Side-chain replacements in a minibinder against an N-acetyltransferase

The target was an N-acetyltransferase from Eubacteriales, or possibly one domain of it.

Target sequence: MAFSPLLFKVRQEREEDHPAVYQVIKRAFEEAEHADGNEQELVEALRSSNAFLPQLSLVAECAGEIIGYILFTKVKINTAVELALAPLAVLPMYQRKGVGKALMEKGHCIARKLGFHCCIVLGSEKYYPKAGYLPAGKFGISAPFEVPDQNFMVLKLCEDAVLPSGTVLYAEEFGL

Starting minibinder: MSLDERFDEIFARLAEKYGIRKLPDSLLATLREQAVRGNRRGVAFLALVIFEIFVEGYTAESLSRFRSELYEEFIDQQ

A model of the two together, with the target as the first chain:
């Protein structure tokens, strides 16, 4: 606290943020001037999905500018409803400054308060374990397609949670 | 040539170009299915997963180029 870290806040996405969020996602995952149907288009489709939870659609804001975005959507694991993290996007100039961590921490906090037991992620085995994510296969939780064990991960939201087992069914908008 | 075979031929060339390691059969089959269906969102998501896991040191630019080439060479030709 004695220094001047990047000052930003994490809050629920508002409708007026949608154009800015679209650009944040596009810039974080795609720098080409063409190509529709990418992560930003997935988020637009998910906002109209039965899997969508407005409380878990979060932005990071710095000086009135949207600089990051995270979304957690409902998935089914056997008969249980839980969450999957996708996407996590931070503008390139703001990366590695704690924005992604803050987005995840806020989302996990809200998810816990909403009564969810775990969050699933497909992603970097070098990034998500730092947030406490563990290989999901250790808990009998499987991806809908074969990936290395270390890249399909789960976070328990409460230390006492008993996790469901089974194959994760993502929202149909993912195309999985 | 079937759509499945055409996809596999295009993907094999792109995988070599972008340094994509051999995919598990079920992941390749899932990607093929979404591409044959013309599901750009599904293809885009799976491409991200593939680059995160099966490509060493990818960049946002390389992922974007791969997606564009796959769209142009396969999906947009249907």
């Amino acid at each position: 606290m004695a220094f001047s870290p990047l000052l930003f806040k994490v809050r629920q996405e508002r409708e007026e943020d949608h154009p800015a969020v679209y650009q944040v996602i596009k810039r974080a995952f795609e720098e080409a001037e063409h190509a529709d149907g990418n992560e930003q288009e997935l988020v637009e489709a998910l906002r109209s999905s039965n899997a969508f939870l407005p409380q878990l659609s979060l932005v990071a804001e710095c000086a009135g500018e949207i600089i990051g975005y995270i979304l957690f959507t409902k998935v089914k694991i056997n008969t249980a409803v839980e969450l999957a993290l996708a996407p996590l996007a931070v503008l390139p100039m703001y990366q590695r400054k704690g924005v992604g961590k803050a987005l995840m921490e806020k989302g996990h906090c809200i998810a816990r308060k909403l009564g969810f037991h775990c969050c699933i992620v497909l992603g970097s085995e070098k990034y998500y374990p730092k947030a406490g994510y563990l290989p999901a296969g250790k808990f009998g939780i499987s991806a809908p397609f074969e990936v290395p064990d270390q890249n399909f991960m789960v976070l328990k939201l409460c230390e006492d949670a008993v996790l469901p087992s089974g194959t994760v069914l993502y929202a149909e908008e993912f195309g999985l | 040539m079937s759509l499945d075979e055409r996809f596999d031929e295009i993907f094999a060339r792109l995988a070599e170009k972008y340094g994509i390691r051999k995919l598990p059969d079920s992941l390749l089959a899932t990607l093929r299915e979404q591409a044959v269906r013309g599901n750009r969102r599904g293809v885009a998501f799976l491409a991200l997963v593939i680059f995160e896991i099966f490509v060493e040191g990818y960049t946002a630019e390389s992922l974007s180029r791969f997606r564009s080439e796959l769209y142009e060479e396969f999906i947009d030709q249907q």

Nothing was tested at the bench, so all structures and effects on binding here are a model's predictions.

The first variant made the binder replacements Arg40Lys/Phe45Met in helix 3. Arg40 had rested against the target's Asp36 and hydrogen-bonded to its backbone, while Phe45 had contacted the target's Leu122, Phe174 and Leu176. The pair was predicted to be beneficial and became the baseline, the design to beat. Lys40 formed a salt bridge with Asp36, but Met45 only grazed Phe174 and Leu176. Elsewhere, binder Gln34 lost its hydrogen bond to target Gly175, and binder Arg41 left target Ala45. The new charge pair may have outweighed these losses, though neither replacement was tried alone.

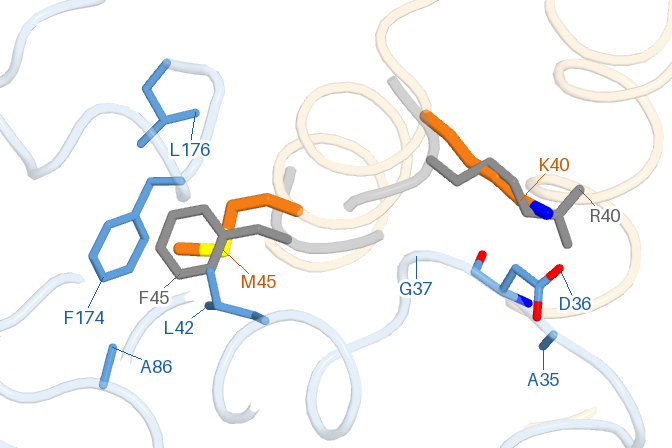
Arg40Lys/Phe45Met near target Asp36, Phe174 and Leu176, with old side chains gray, new ones orange and target residues blue. These views use one predicted model apiece and draw its polar contacts as dashes; the text follows the consensus of the predictions, so the two can differ.

Pro24Phe/Leu27Ile/Arg41Lys came next. Loop residue Pro24 had touched target Glu146, Leu27 in helix 2 had touched target Phe145, and Arg41 in helix 3 had met target Leu42 and hydrogen-bonded to the backbone of Glu173. The set was predicted to diminish binding sharply and was dropped. No reliable binding arrangement emerged. Lysine offers fewer hydrogen-bond donors than arginine, but either of the other changes could also have spoiled the fit.

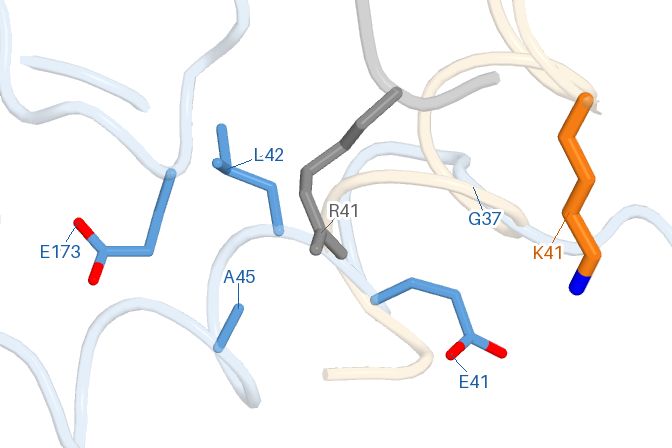
Arg41Lys, overlaid on the earlier design's pose, near target Leu42 and Glu173.

In Gln34Ala/Glu56Asp/Arg65Glu, Gln34 of helix 2 had only brushed target Gly175, and neither Glu56 in a loop nor Arg65 in helix 4 had held a lasting contact. This variant came out ahead in the prediction and became the baseline. None of the new residues steadily touched the target, but binder Asn39 gained a hydrogen bond to the Gly175 backbone. The benefit was perhaps indirect, through a small shift in the loop carrying Asn39.

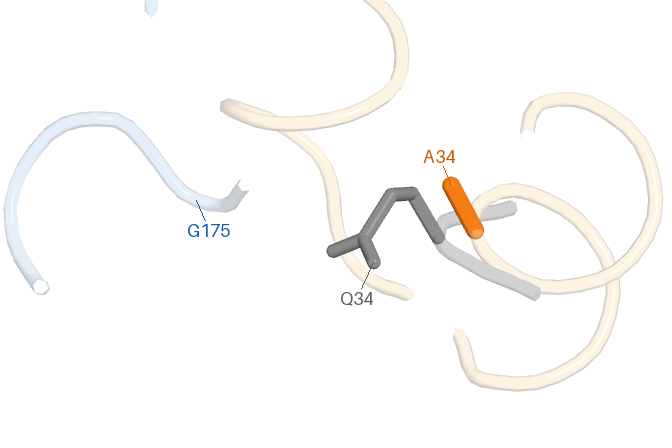
Gln34Ala beside target Gly175.

Arg37Lys altered a helix 2 residue with no persistent target contact. It was predicted to be neutral, and the baseline stood. Lys37 also stayed clear of the target, so exchanging one positive side chain for another probably mattered little there.

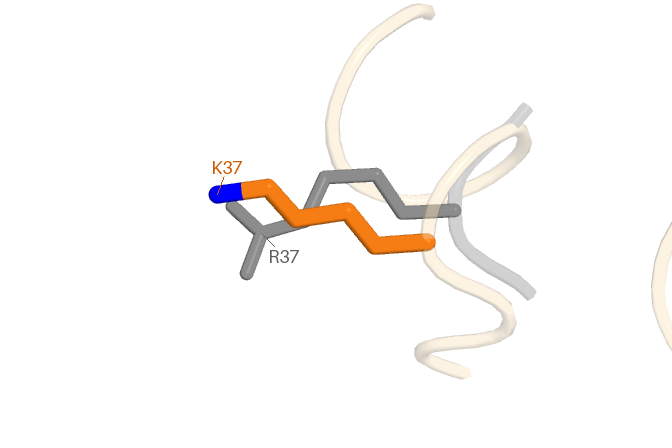
Arg37Lys, with no target residue near enough to draw.

Leu48Arg/Ala60Pro/Glu65Arg involved helices 3 and 4. Leu48 had lain against target Phe29 and Glu39, Ala60 against target Glu30, and Glu65 had no steady partner. The combination was predicted to destabilize the complex and was set aside. Arg48 kept leucine's contacts and added salt bridges to target Glu31 and Glu39, Pro60 still met Glu30, and Arg65 found no partner. These contacts did not explain the setback. Proline may have strained helix 4, or restoring Arg65 may have undone an earlier gain.

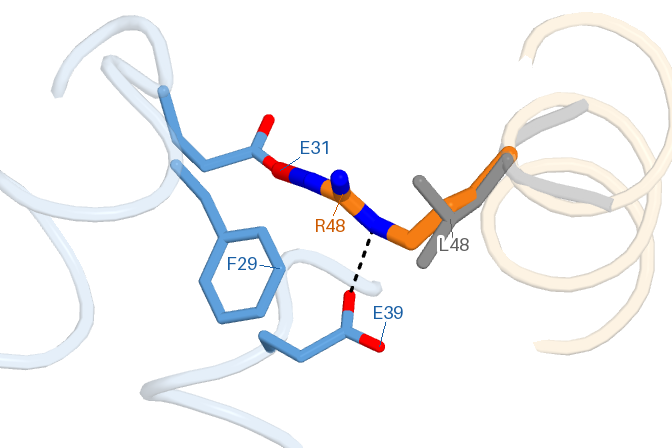
Leu48Arg among target Phe29, Glu31 and Glu39.

Arg41Asn/Ala60Arg/Arg67Ala changed Arg41, which had engaged target Phe174 and the Glu173 backbone, Ala60 beside target Glu30, and Arg67 of helix 4, which had formed a salt bridge with target Glu39. The prediction put this variant far behind, and it was discarded. The model could not place it with confidence. Removing two arginines that anchored the binder to an acidic surface was a plausible cause, as was crowding at position 60.

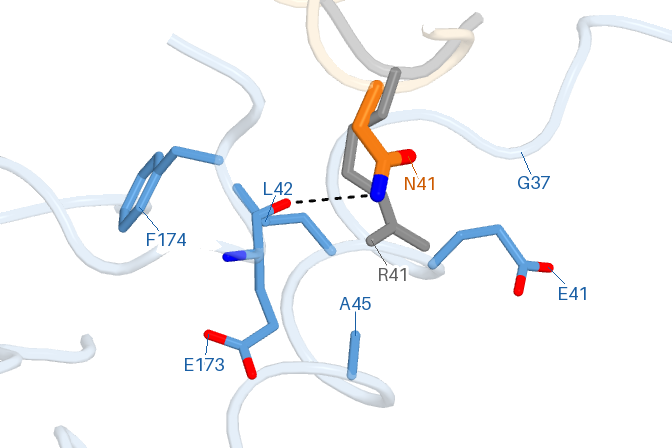
Arg41Asn near target Leu42, Glu173 and Phe174.

Leu27Met/Arg41Asn paired the same replacement of Arg41 with one at Leu27, which had leaned on target Phe145. It was predicted to be very harmful and was not kept. Met27 reached both Phe145 and target Val147, while binder Ile53 lost Val147, and binder Met45 and Arg67 picked up contacts. Asn41 preserved the hydrogen bond to Glu173 but no longer touched Phe174. Arginine's length and charge may therefore have mattered beyond that bond, although Met27 could have shared the blame.

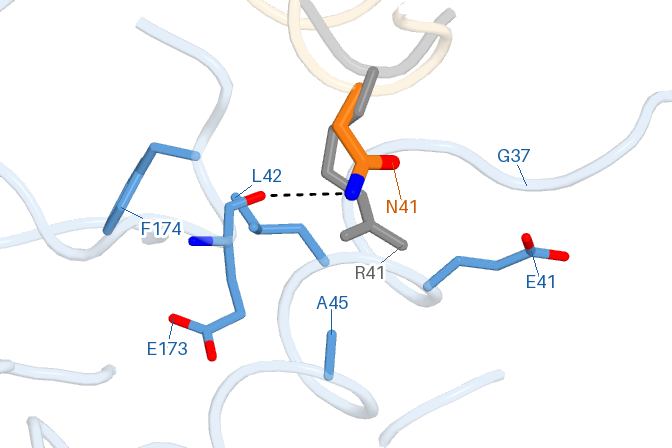
Arg41Asn alongside target Glu173 and Phe174.

Met45Lys/Ile53Asp modified helix 3, where Met45 had by then settled against target Asn38 and Glu39, and Ile53 against target Val147, Pro148 and Asn151. The pair was predicted to be strongly deleterious, leaving the baseline unchanged. No dependable pose was found. Burying a charge costs favorable interactions with water, and aspartate seemed especially ill suited to the nonpolar Val147 and Pro148.

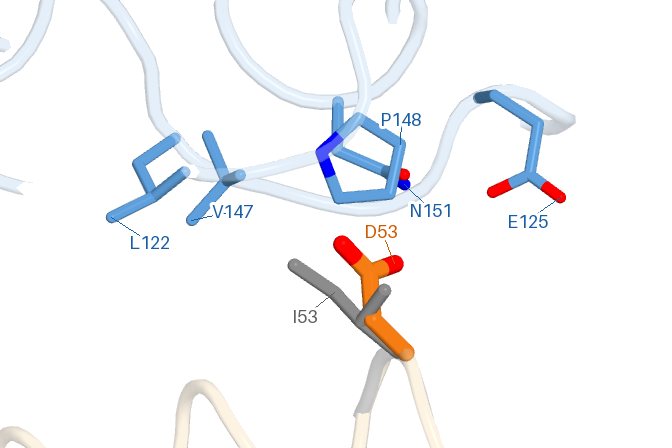
Ile53Asp, superimposed on the earlier design's pose, near target Val147, Pro148 and Asn151.

Asn39Gln lengthened the loop residue that had hydrogen-bonded to the backbone of target Gly175. This was predicted to diminish binding, so asparagine stayed. Gln39 lost the bond and scarcely reached Gly175. Both side chains end in an amide, which suggested that one extra methylene put the group out of register.

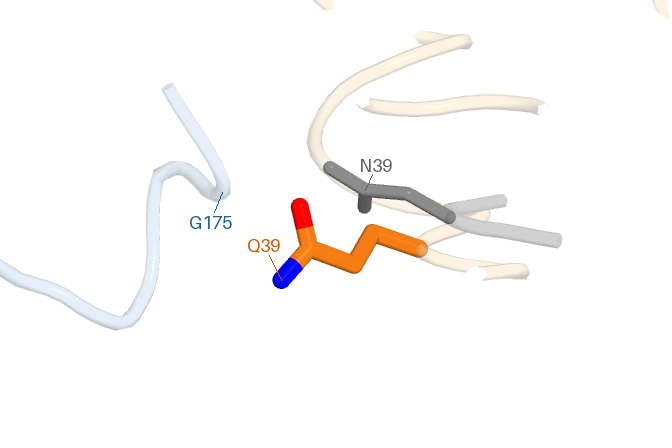
Asn39Gln next to target Gly175.

Pro24Gly/Lys40Arg replaced the proline resting on target Glu146 and the lysine paired with target Asp36. The variant was predicted to be harmless but no better, and was not adopted. Gly24 made only glancing contact with Glu146, while Arg40 kept the salt bridge and also touched target Gly37. Unless the two effects cancelled, the proline was dispensable and either positive residue could serve at position 40.

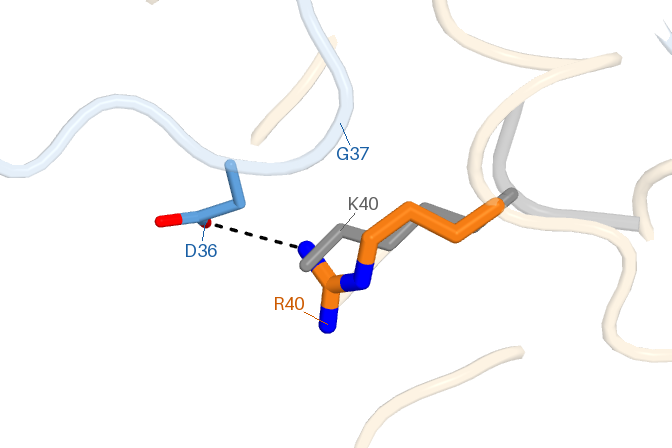
Lys40Arg with target Asp36 and Gly37.

Leu48Asn/Ser68Gln changed the leucine lying on target Phe29 and Glu39, and a helix 4 serine without a stable contact. It was predicted to boost binding and became the baseline. Asn48 hydrogen-bonded to target Asn38 and Glu39, whereas Gln68 stayed off the target. Binder Ser26 gained contacts with target Glu146, including a backbone hydrogen bond, and binder Arg67 lost its salt bridge to Glu39. A small amide probably suited this polar patch better than leucine, though its contribution was not isolated.

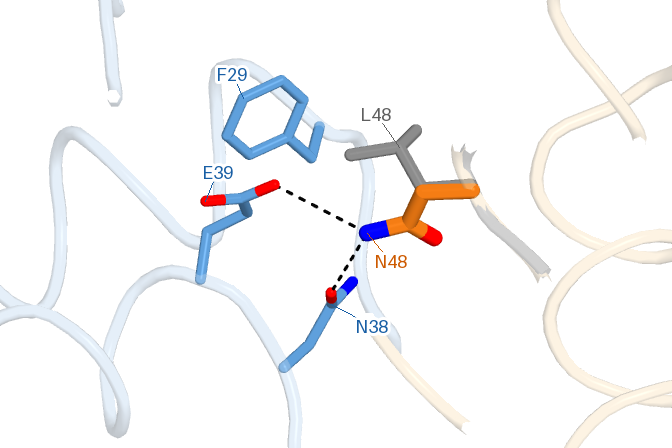
Leu48Asn near target Phe29, Asn38 and Glu39.

Glu52Leu replaced a helix 3 residue that had just skimmed target Ser124. It was predicted to stabilize the complex and was carried forward. Leu52 nestled against target Gly123. Glycine leaves its backbone accessible, and leucine likely covered it well while removing a charge that had no salt-bridge partner.

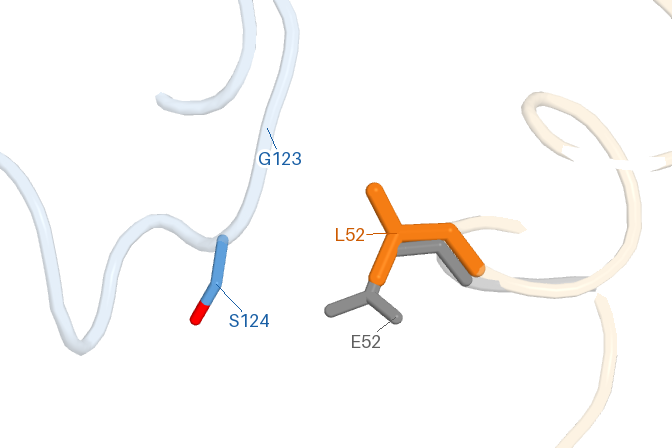
Glu52Leu beside target Gly123 and Ser124.

Ala44Gly/Met45Lys/Leu46Lys altered consecutive residues of helix 3. On the target, Ala44 had touched Gly37, Met45 had touched Asn38 and Leu42, and Leu46 had touched Phe145 and Leu176. The trio fell far behind in the prediction and was rejected. Its position on the target was uncertain. Two lysines facing largely nonpolar partners were probably costly, and glycine may have loosened the helix.

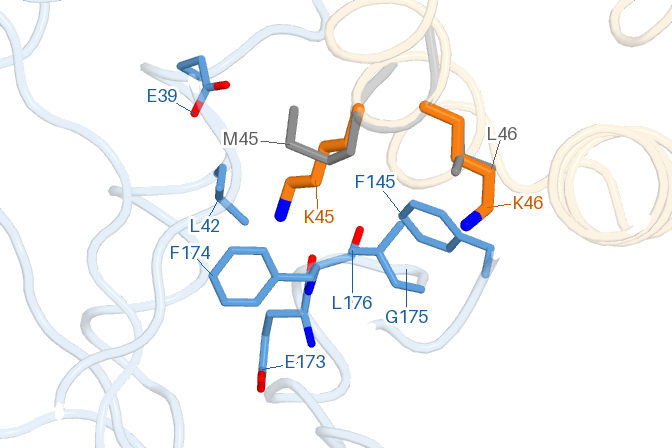
Met45Lys/Leu46Lys, overlaid on the earlier design's pose, near target Leu42, Phe145 and Leu176.

Arg41Pro/Phe54Leu changed two helix 3 residues. Arg41 had contacted target Leu42, Phe174 and the Glu173 backbone, and Phe54 had covered target Pro148. The pair was predicted to destabilize the complex severely and was abandoned. No trustworthy pose resulted. Proline could not reproduce arginine's reach or hydrogen bonding, and leucine lacked the aromatic face that often packs well against a proline ring, so either may have contributed.

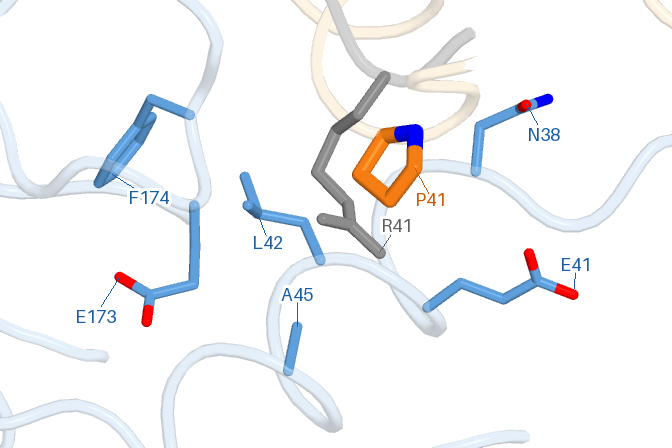
Arg41Pro near target Leu42, Glu173 and Phe174.

Asp25Glu/Leu46Phe/Ile53Tyr enlarged three side chains. Asp25 in helix 2 had lightly touched target Glu146, Leu46 had met target Phe145 and Leu176, and Ile53 had met target Val147, Pro148 and Asn151. The set was predicted to be highly deleterious, and the baseline held. The model settled on no convincing arrangement. The aromatic rings may have been too bulky for sites that fitted leucine and isoleucine.

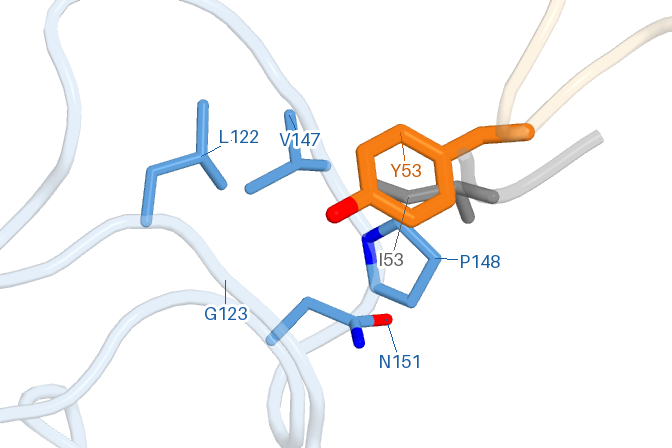
Ile53Tyr near target Val147, Pro148 and Asn151.

The best design was thus the baseline established by Glu52Leu. It carried Gln34Ala/Arg40Lys/Phe45Met/Leu48Asn/Glu52Leu/Glu56Asp/Arg65Glu/Ser68Gln and came out far ahead of the start in the prediction, with a confidently modelled interface.

Final minibinder: MSLDERFDEIFARLAEKYGIRKLPDSLLATLREAAVRGNKRGVAMLANVIFLIFVDGYTAESLSEFRQELYEEFIDQQ

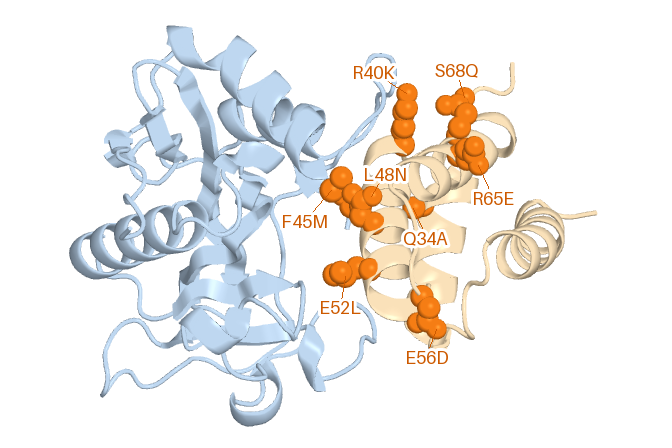
The whole final complex, with the target pale blue, the binder pale orange and side chains that differ from the start as orange spheres.

Overall, the predictions favored an interface carried mainly by helix 3, with uncharged, closely fitting side chains at its core. Binder Leu27 and Leu46 covered target Phe145, Met45 met Asn38 and Leu42, Val49 and Leu52 covered Leu122 and Gly123, and Ile53 and Phe54 lay against Pro148. Around that core, they favored polar binder residues of suitable length: Asn39 for the Gly175 backbone, lysine or arginine at 40 for Asp36, Arg41 for Glu173 and Phe174, and Asn48 for Asn38. Ser26 bonded to target Glu146, and Arg67 ended up paired with target Glu31.

The predictions disfavored glutamine at binder position 39 and every variant that replaced Arg41, put charge at 45, 46 or 53, put aromatic rings at 46 and 53, or introduced proline into a helix. Apart from Asn39Gln, those warnings came from combined replacements, so they applied less certainly to any one residue.